Student: The target is a DUF3077 domain-containing protein from Gammaproteobacteria.

Target sequence: MLKIVPDPPSPQDHAHFLEDTLVRALEYAFCALTVANQAVQLKPRSPGAILMLAAAHEMEAVRTLLESALAQVQHSAQTPSEPPTLH

Starting binder: SEAEMRALERLVARLLGEPFRIILRILREMKAQGRDWKRAKRRLQAKRREAIENMEQSPPAIRREIERFLRELDRV

Computed backbone of the complex, before any changes:
């Protein structure tokens, strides 16, 4: 039997997506911190400032990703997904 | 310059704190909704060693943000 791919989103699908998004966001934040820590070590040179700005940019990208995820979680609370064929 | 670098360090610390707070808010919301939040919390807590390694190499302002996040995560 072929899979039916275009199922409507379910609360379980949102939970796995949110879980993965949270973990990825934390991983990206730690990657940005690694870049920032390299910038501290290079501080006497111009590349340190460039790396610090790159870290700041990555942190802003992470915040944007998480704000989208927060909106999705709040939307799920307002419009719970239920099969319409129940009774 | 040193002054520029310290200003950038403070900027990074401020920008780091925002994602941490949103992660915690999302996790708390999942818990309030009765969703499968425990696995998400456990996967985030698994990053503790990496977080500690980053703290040890970070300026104080950044270190404080990581410490706060780890503490609040445990309390969810």

All structures and binding changes here are computed predictions, not experimental observations.

What does the binder swap F69L do?

Tutor: It ranks worse, so the starting design remains our template. F69, in binder helix 3, rests against target L26, and the smaller leucine apparently cannot maintain that reach.

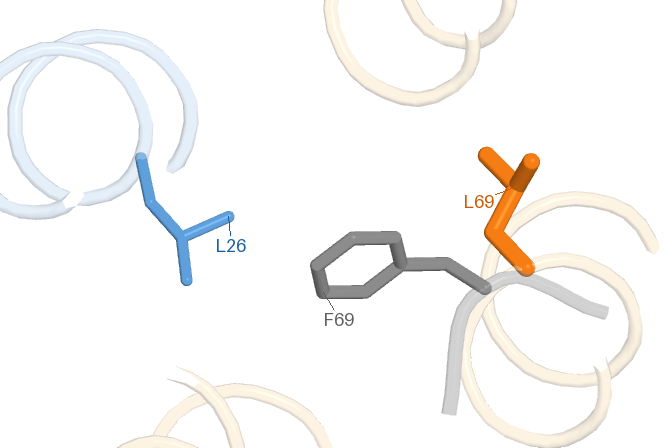
F69L beside target L26, with the old side chain gray, the new one orange and the target's residues blue. In every panel, a dashed line is a polar contact in that particular model; some don't hold up in repeat predictions, and the text doesn't count them.

Student: What about L16A/E50R?

Tutor: That mutant ranks far better and becomes the template. In helix 1, alanine largely gives up leucine's packing against target L33 and M59. In helix 2, arginine keeps the contact with target F30 and adds a salt bridge to target E27. Relieved crowding or better charge pairing could explain the gain, but this mutant cannot separate them.

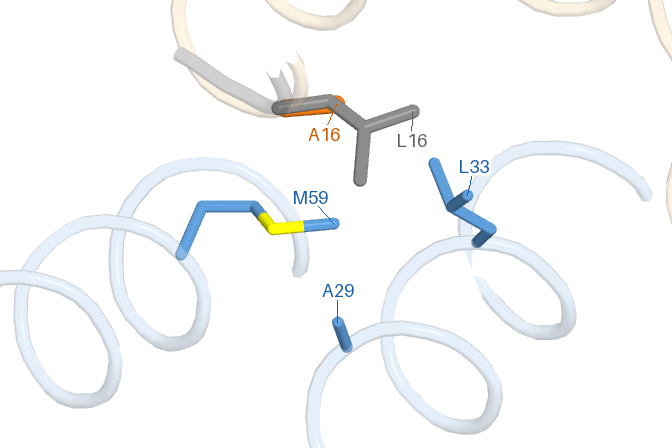
L16A with target A29, L33 and M59.

Student: And F20I/I23L?

Tutor: By the model, it is less likely to bind. Binder position 20 loses its hold on target L26 and F30, while position 23 loses target L22. Thinner hydrophobic packing is the likely cost.

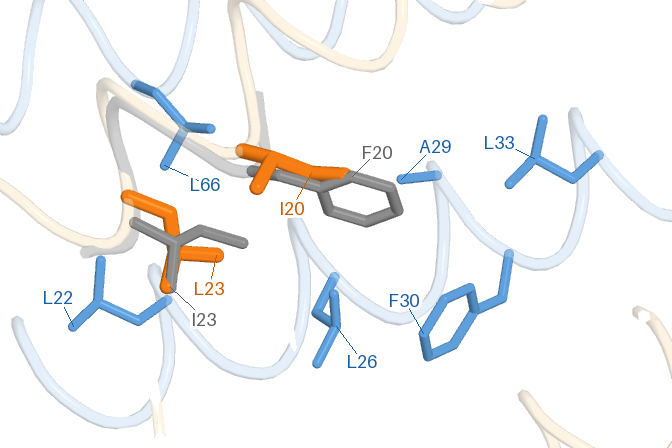
F20I/I23L with target L22, L26, F30 and L66.

Student: How does R43V/K47R fare?

Tutor: It ranks worse. Binder R47 preserves the salt bridge to target E27, but valine cannot replace those from binder R43 to target E19 and D20. That acidic patch probably favors a long, positive partner.

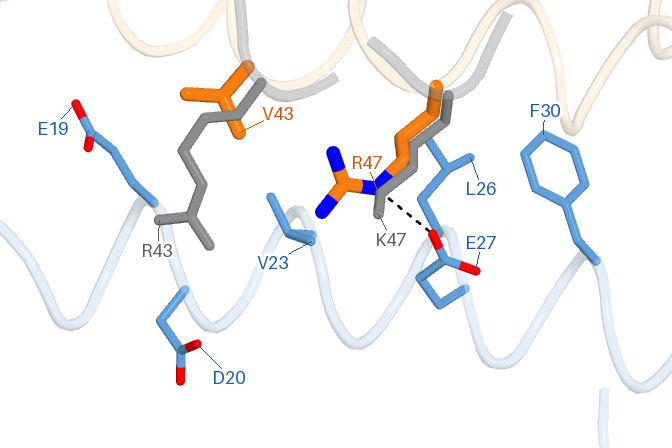
R43V/K47R with target E19, D20, V23 and E27.

Student: What happens with L8W/N54D/Q57N?

Tutor: This one ranks worse. Tryptophan adds contacts with target P44 and G48, but binder D54 only grazes target F30, and binder N57 only grazes target N37. The extra bulk in helix 1 may not repay the looser packing in helix 2.

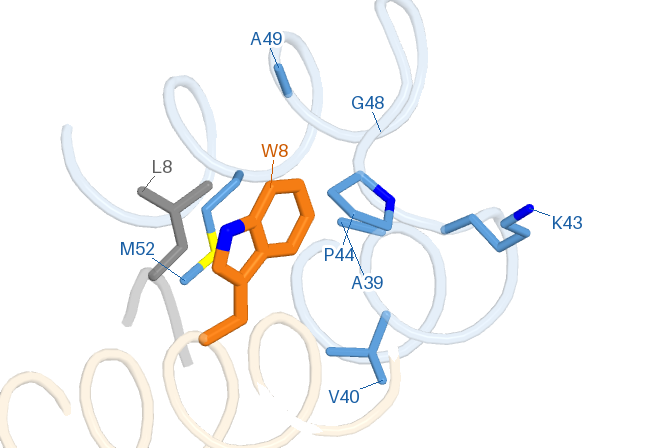
L8W with target P44, G48, A49 and M52.

Student: And R35S/S58F?

Tutor: Binding is less likely, by the model. Binder R35 has little target contact to lose. In the binder's loop, phenylalanine trades serine's hydrogen bond to target N37 for packing against target L33 and N37. Binder R50 and N54 both leave target F30, suggesting that the ring disturbs its neighbors.

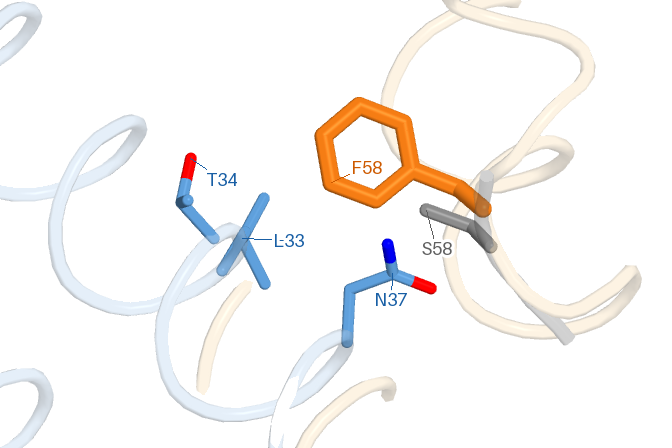
S58F with target L33, T34 and N37.

Student: What does L15I/A16L/N54L give?

Tutor: A mutant that ranks far worse. Binder I15 keeps the same partners, L16 regains target L33 and M59, and binder L54 spreads across target F30, L33 and T34. These contacts don't explain the drop, though it fits the idea that position 16 is better left small.

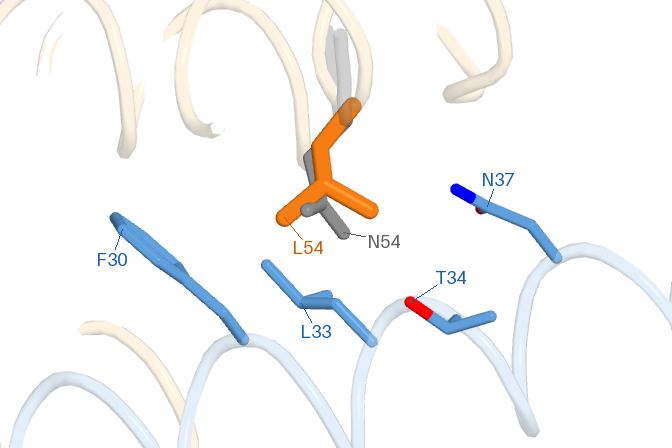
N54L with target F30, L33, T34 and N37.

Student: How about L8V/L44K/N54D?

Tutor: It ranks far worse, and the model cannot place the binder reliably. In the template, binder L44 lies against target L22, V23 and L26. Burying lysine's charge there is a plausible cause, but the other swaps may contribute.

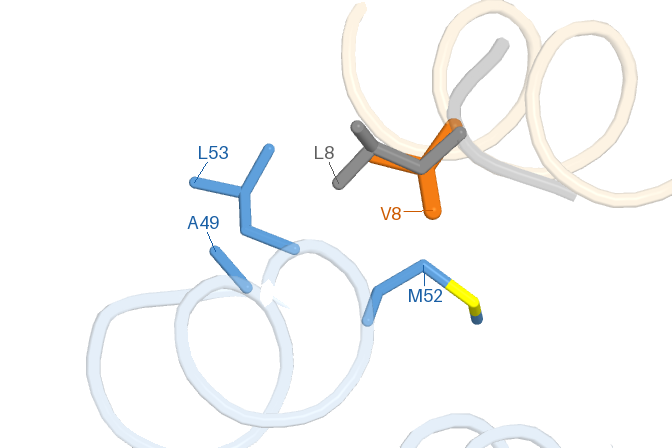
L8V, overlaid on the template's pose, with target A49, M52 and L53.

Student: What does P19V do?

Tutor: It ranks better and is carried into the template. Proline in binder helix 1 touches target V62, whereas valine also reaches target R63 and L66. The broader packing probably helps, as may restoring the backbone hydrogen-bond donor that proline lacks.

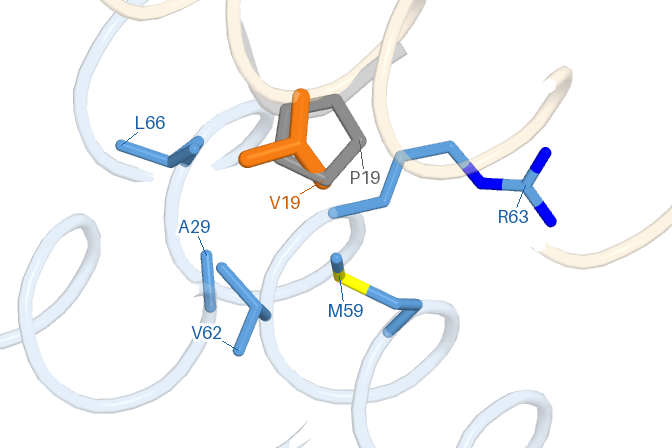
P19V with target V62, R63 and L66.

Student: And I23N/M30I?

Tutor: The ranking is about the same, so the template stays. Asparagine gives up target L26 and L66 but hydrogen-bonds to the backbone of target L22, perhaps in compensation. Binder position 30 touches target L18 either way.

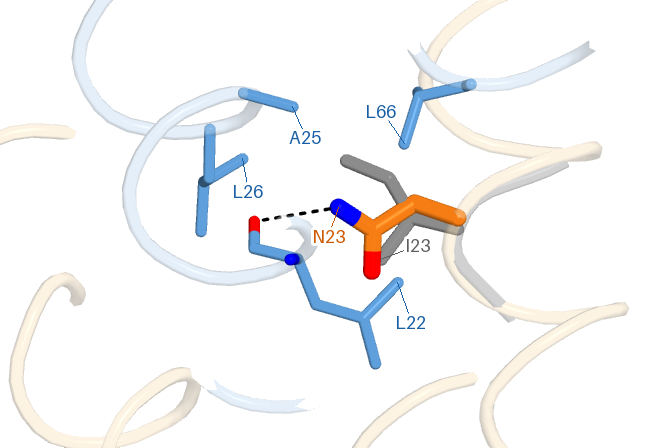
I23N with target L22, A25, L26 and L66.

Student: What comes of N54I/M55R/S58A?

Tutor: By the model, it is more likely to bind, and it becomes the template. Isoleucine exchanges a hydrogen bond to the backbone of target T34 for packing against target F30 and L33, while its own backbone bonds to target N37. Binder A58 loses serine's hydrogen bond to that residue, and position 55 has no lasting target contact before or after. Covering the hydrophobic patch seems the likeliest benefit, though no swap is isolated.

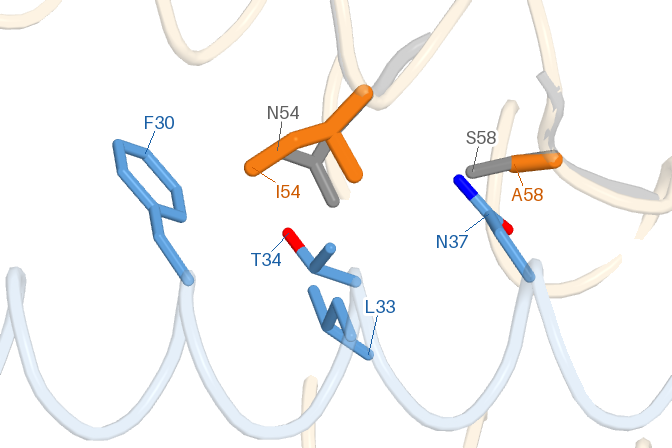
N54I/S58A with target F30, L33, T34 and N37.

Student: And R50E/I54L?

Tutor: It ranks about level, leaving the template unchanged. Leucine keeps isoleucine's contacts and adds target T34. Either residue at binder position 50 leans on target F30, and arginine's salt bridge is already absent from this template. This hints that L16A matters more than E50R, although the surroundings now differ.

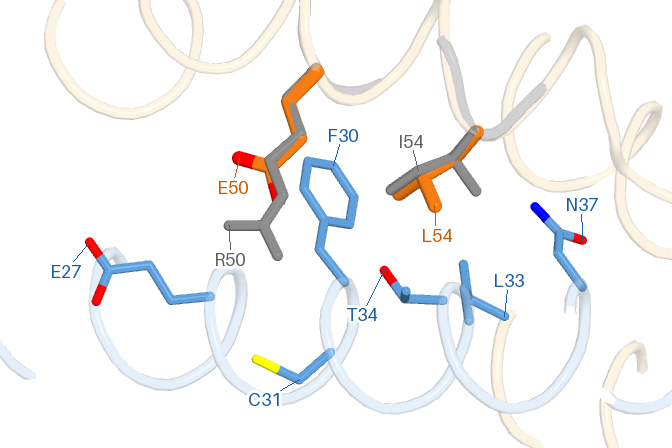
R50E/I54L with target E27, F30, L33 and T34.

Student: How does E9D/A40G/F69R turn out?

Tutor: It is far less likely to bind, by the model, and yields no dependable arrangement of the complex. In the template, these positions touch target V40, E19 and L26, respectively. Glycine may loosen helix 2, and arginine puts a charge at a hydrophobic contact, but both explanations are inferences.

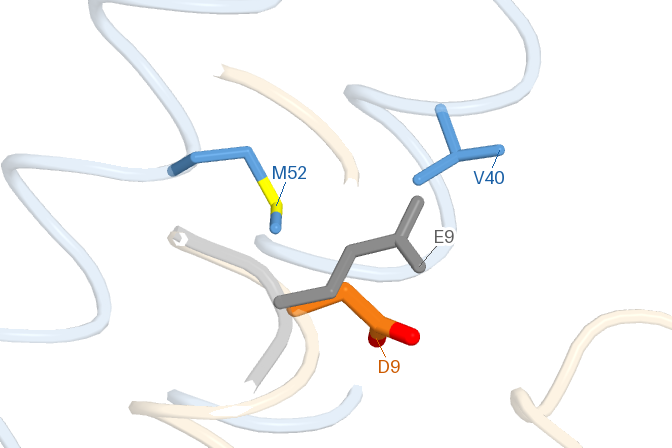
E9D with target V40 and M52.

Student: What about I22L/R25M/F69D?

Tutor: That ranks far worse. Binder position 22 shifts from target L70 toward R63 and E67, while binder M25 still meets target L70. Aspartate loses target L26, and binder F20 slips off target F30. Each mutant replacing binder F69 falls behind, suggesting that its ring supports the surrounding packing.

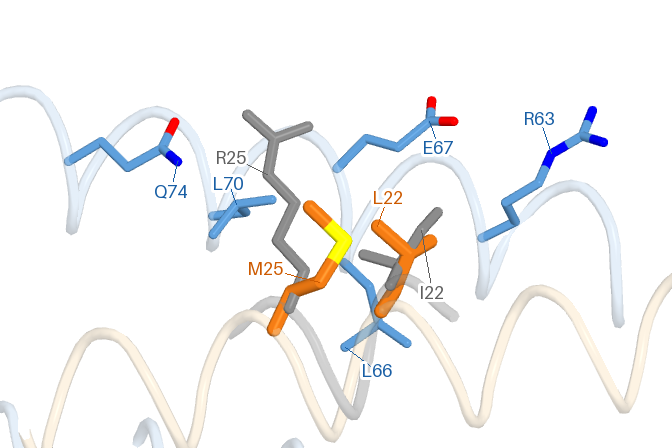
I22L/R25M with target R63, L66, E67 and L70.

Student: And L8Y/L27F?

Tutor: It is about as likely to bind, by the model, and is not kept. Tyrosine meets target A49, M52 and L53 just as leucine does, and binder position 27 still only brushes target L22. The larger rings appear to add little.

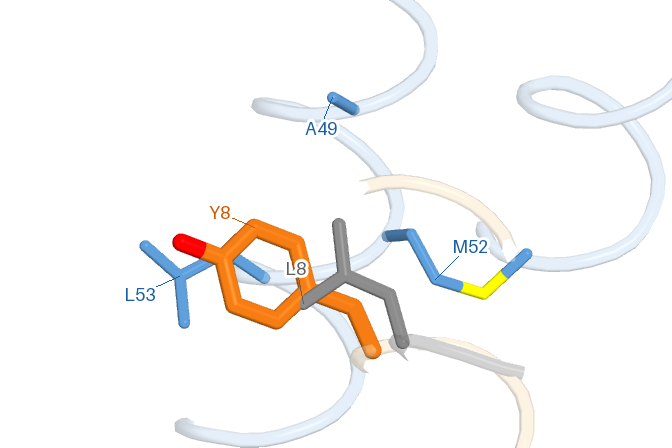
L8Y with target A49, M52 and L53.

Student: What does L8M/V19Q/Q33Y do?

Tutor: The mutant ranks far worse. Methionine retains leucine's partners. Binder Q19 gains a hydrogen bond to the backbone of target R63 but loses target M59 and L66, and binder E18 stops packing against target R63. Tyrosine forfeits the hydrogen bond to the backbone of target V73. Either the polar side chain at a largely hydrophobic site or that missing bond could be responsible.

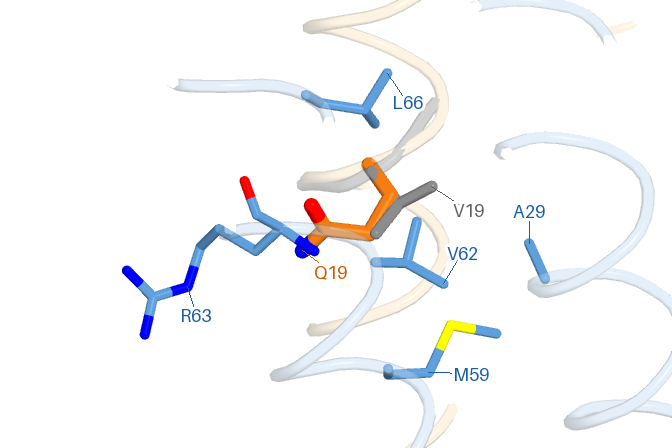
V19Q with target M59, V62, R63 and L66.

Student: Which design is best overall?

Tutor: The template carrying L16A/P19V/E50R/N54I/M55R/S58A, which ranks far better than the start.

Its sequence: SEAEMRALERLVARLAGEVFRIILRILREMKAQGRDWKRAKRRLQAKRRRAIEIREQAPPAIRREIERFLRELDRV

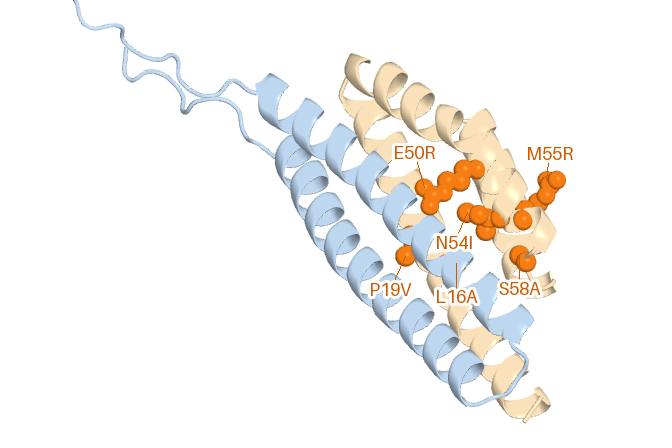
The final complex, with the target pale blue, the binder pale orange and side chains that differ from the start as orange spheres.

Student: So what does this target want from a binder?

Tutor: The predictions favor well-fitted hydrophobic side chains along the target's helices. Binder F20, L44 and F69 gather around target L26, binder I54 covers target F30 and L33, and binder V19 meets target M59, V62, R63 and L66. Valine at 19 is the only gain traced to a single swap, while combined swaps point toward a small residue at 16.

The favored designs also keep their polar contacts: positive binder R43 and K47 face target E19, D20 and E27, and binder Q33 bonds to the target's backbone. There seems to be room for tyrosine at binder position 8, asparagine at 23, either charge at 50 and leucine at 54.

The predictions argue against replacing binder F69. Less directly, they disfavor losing the ring at 20 or the charge at 43, restoring leucine at 16, and putting glutamine at 19 or lysine at 44.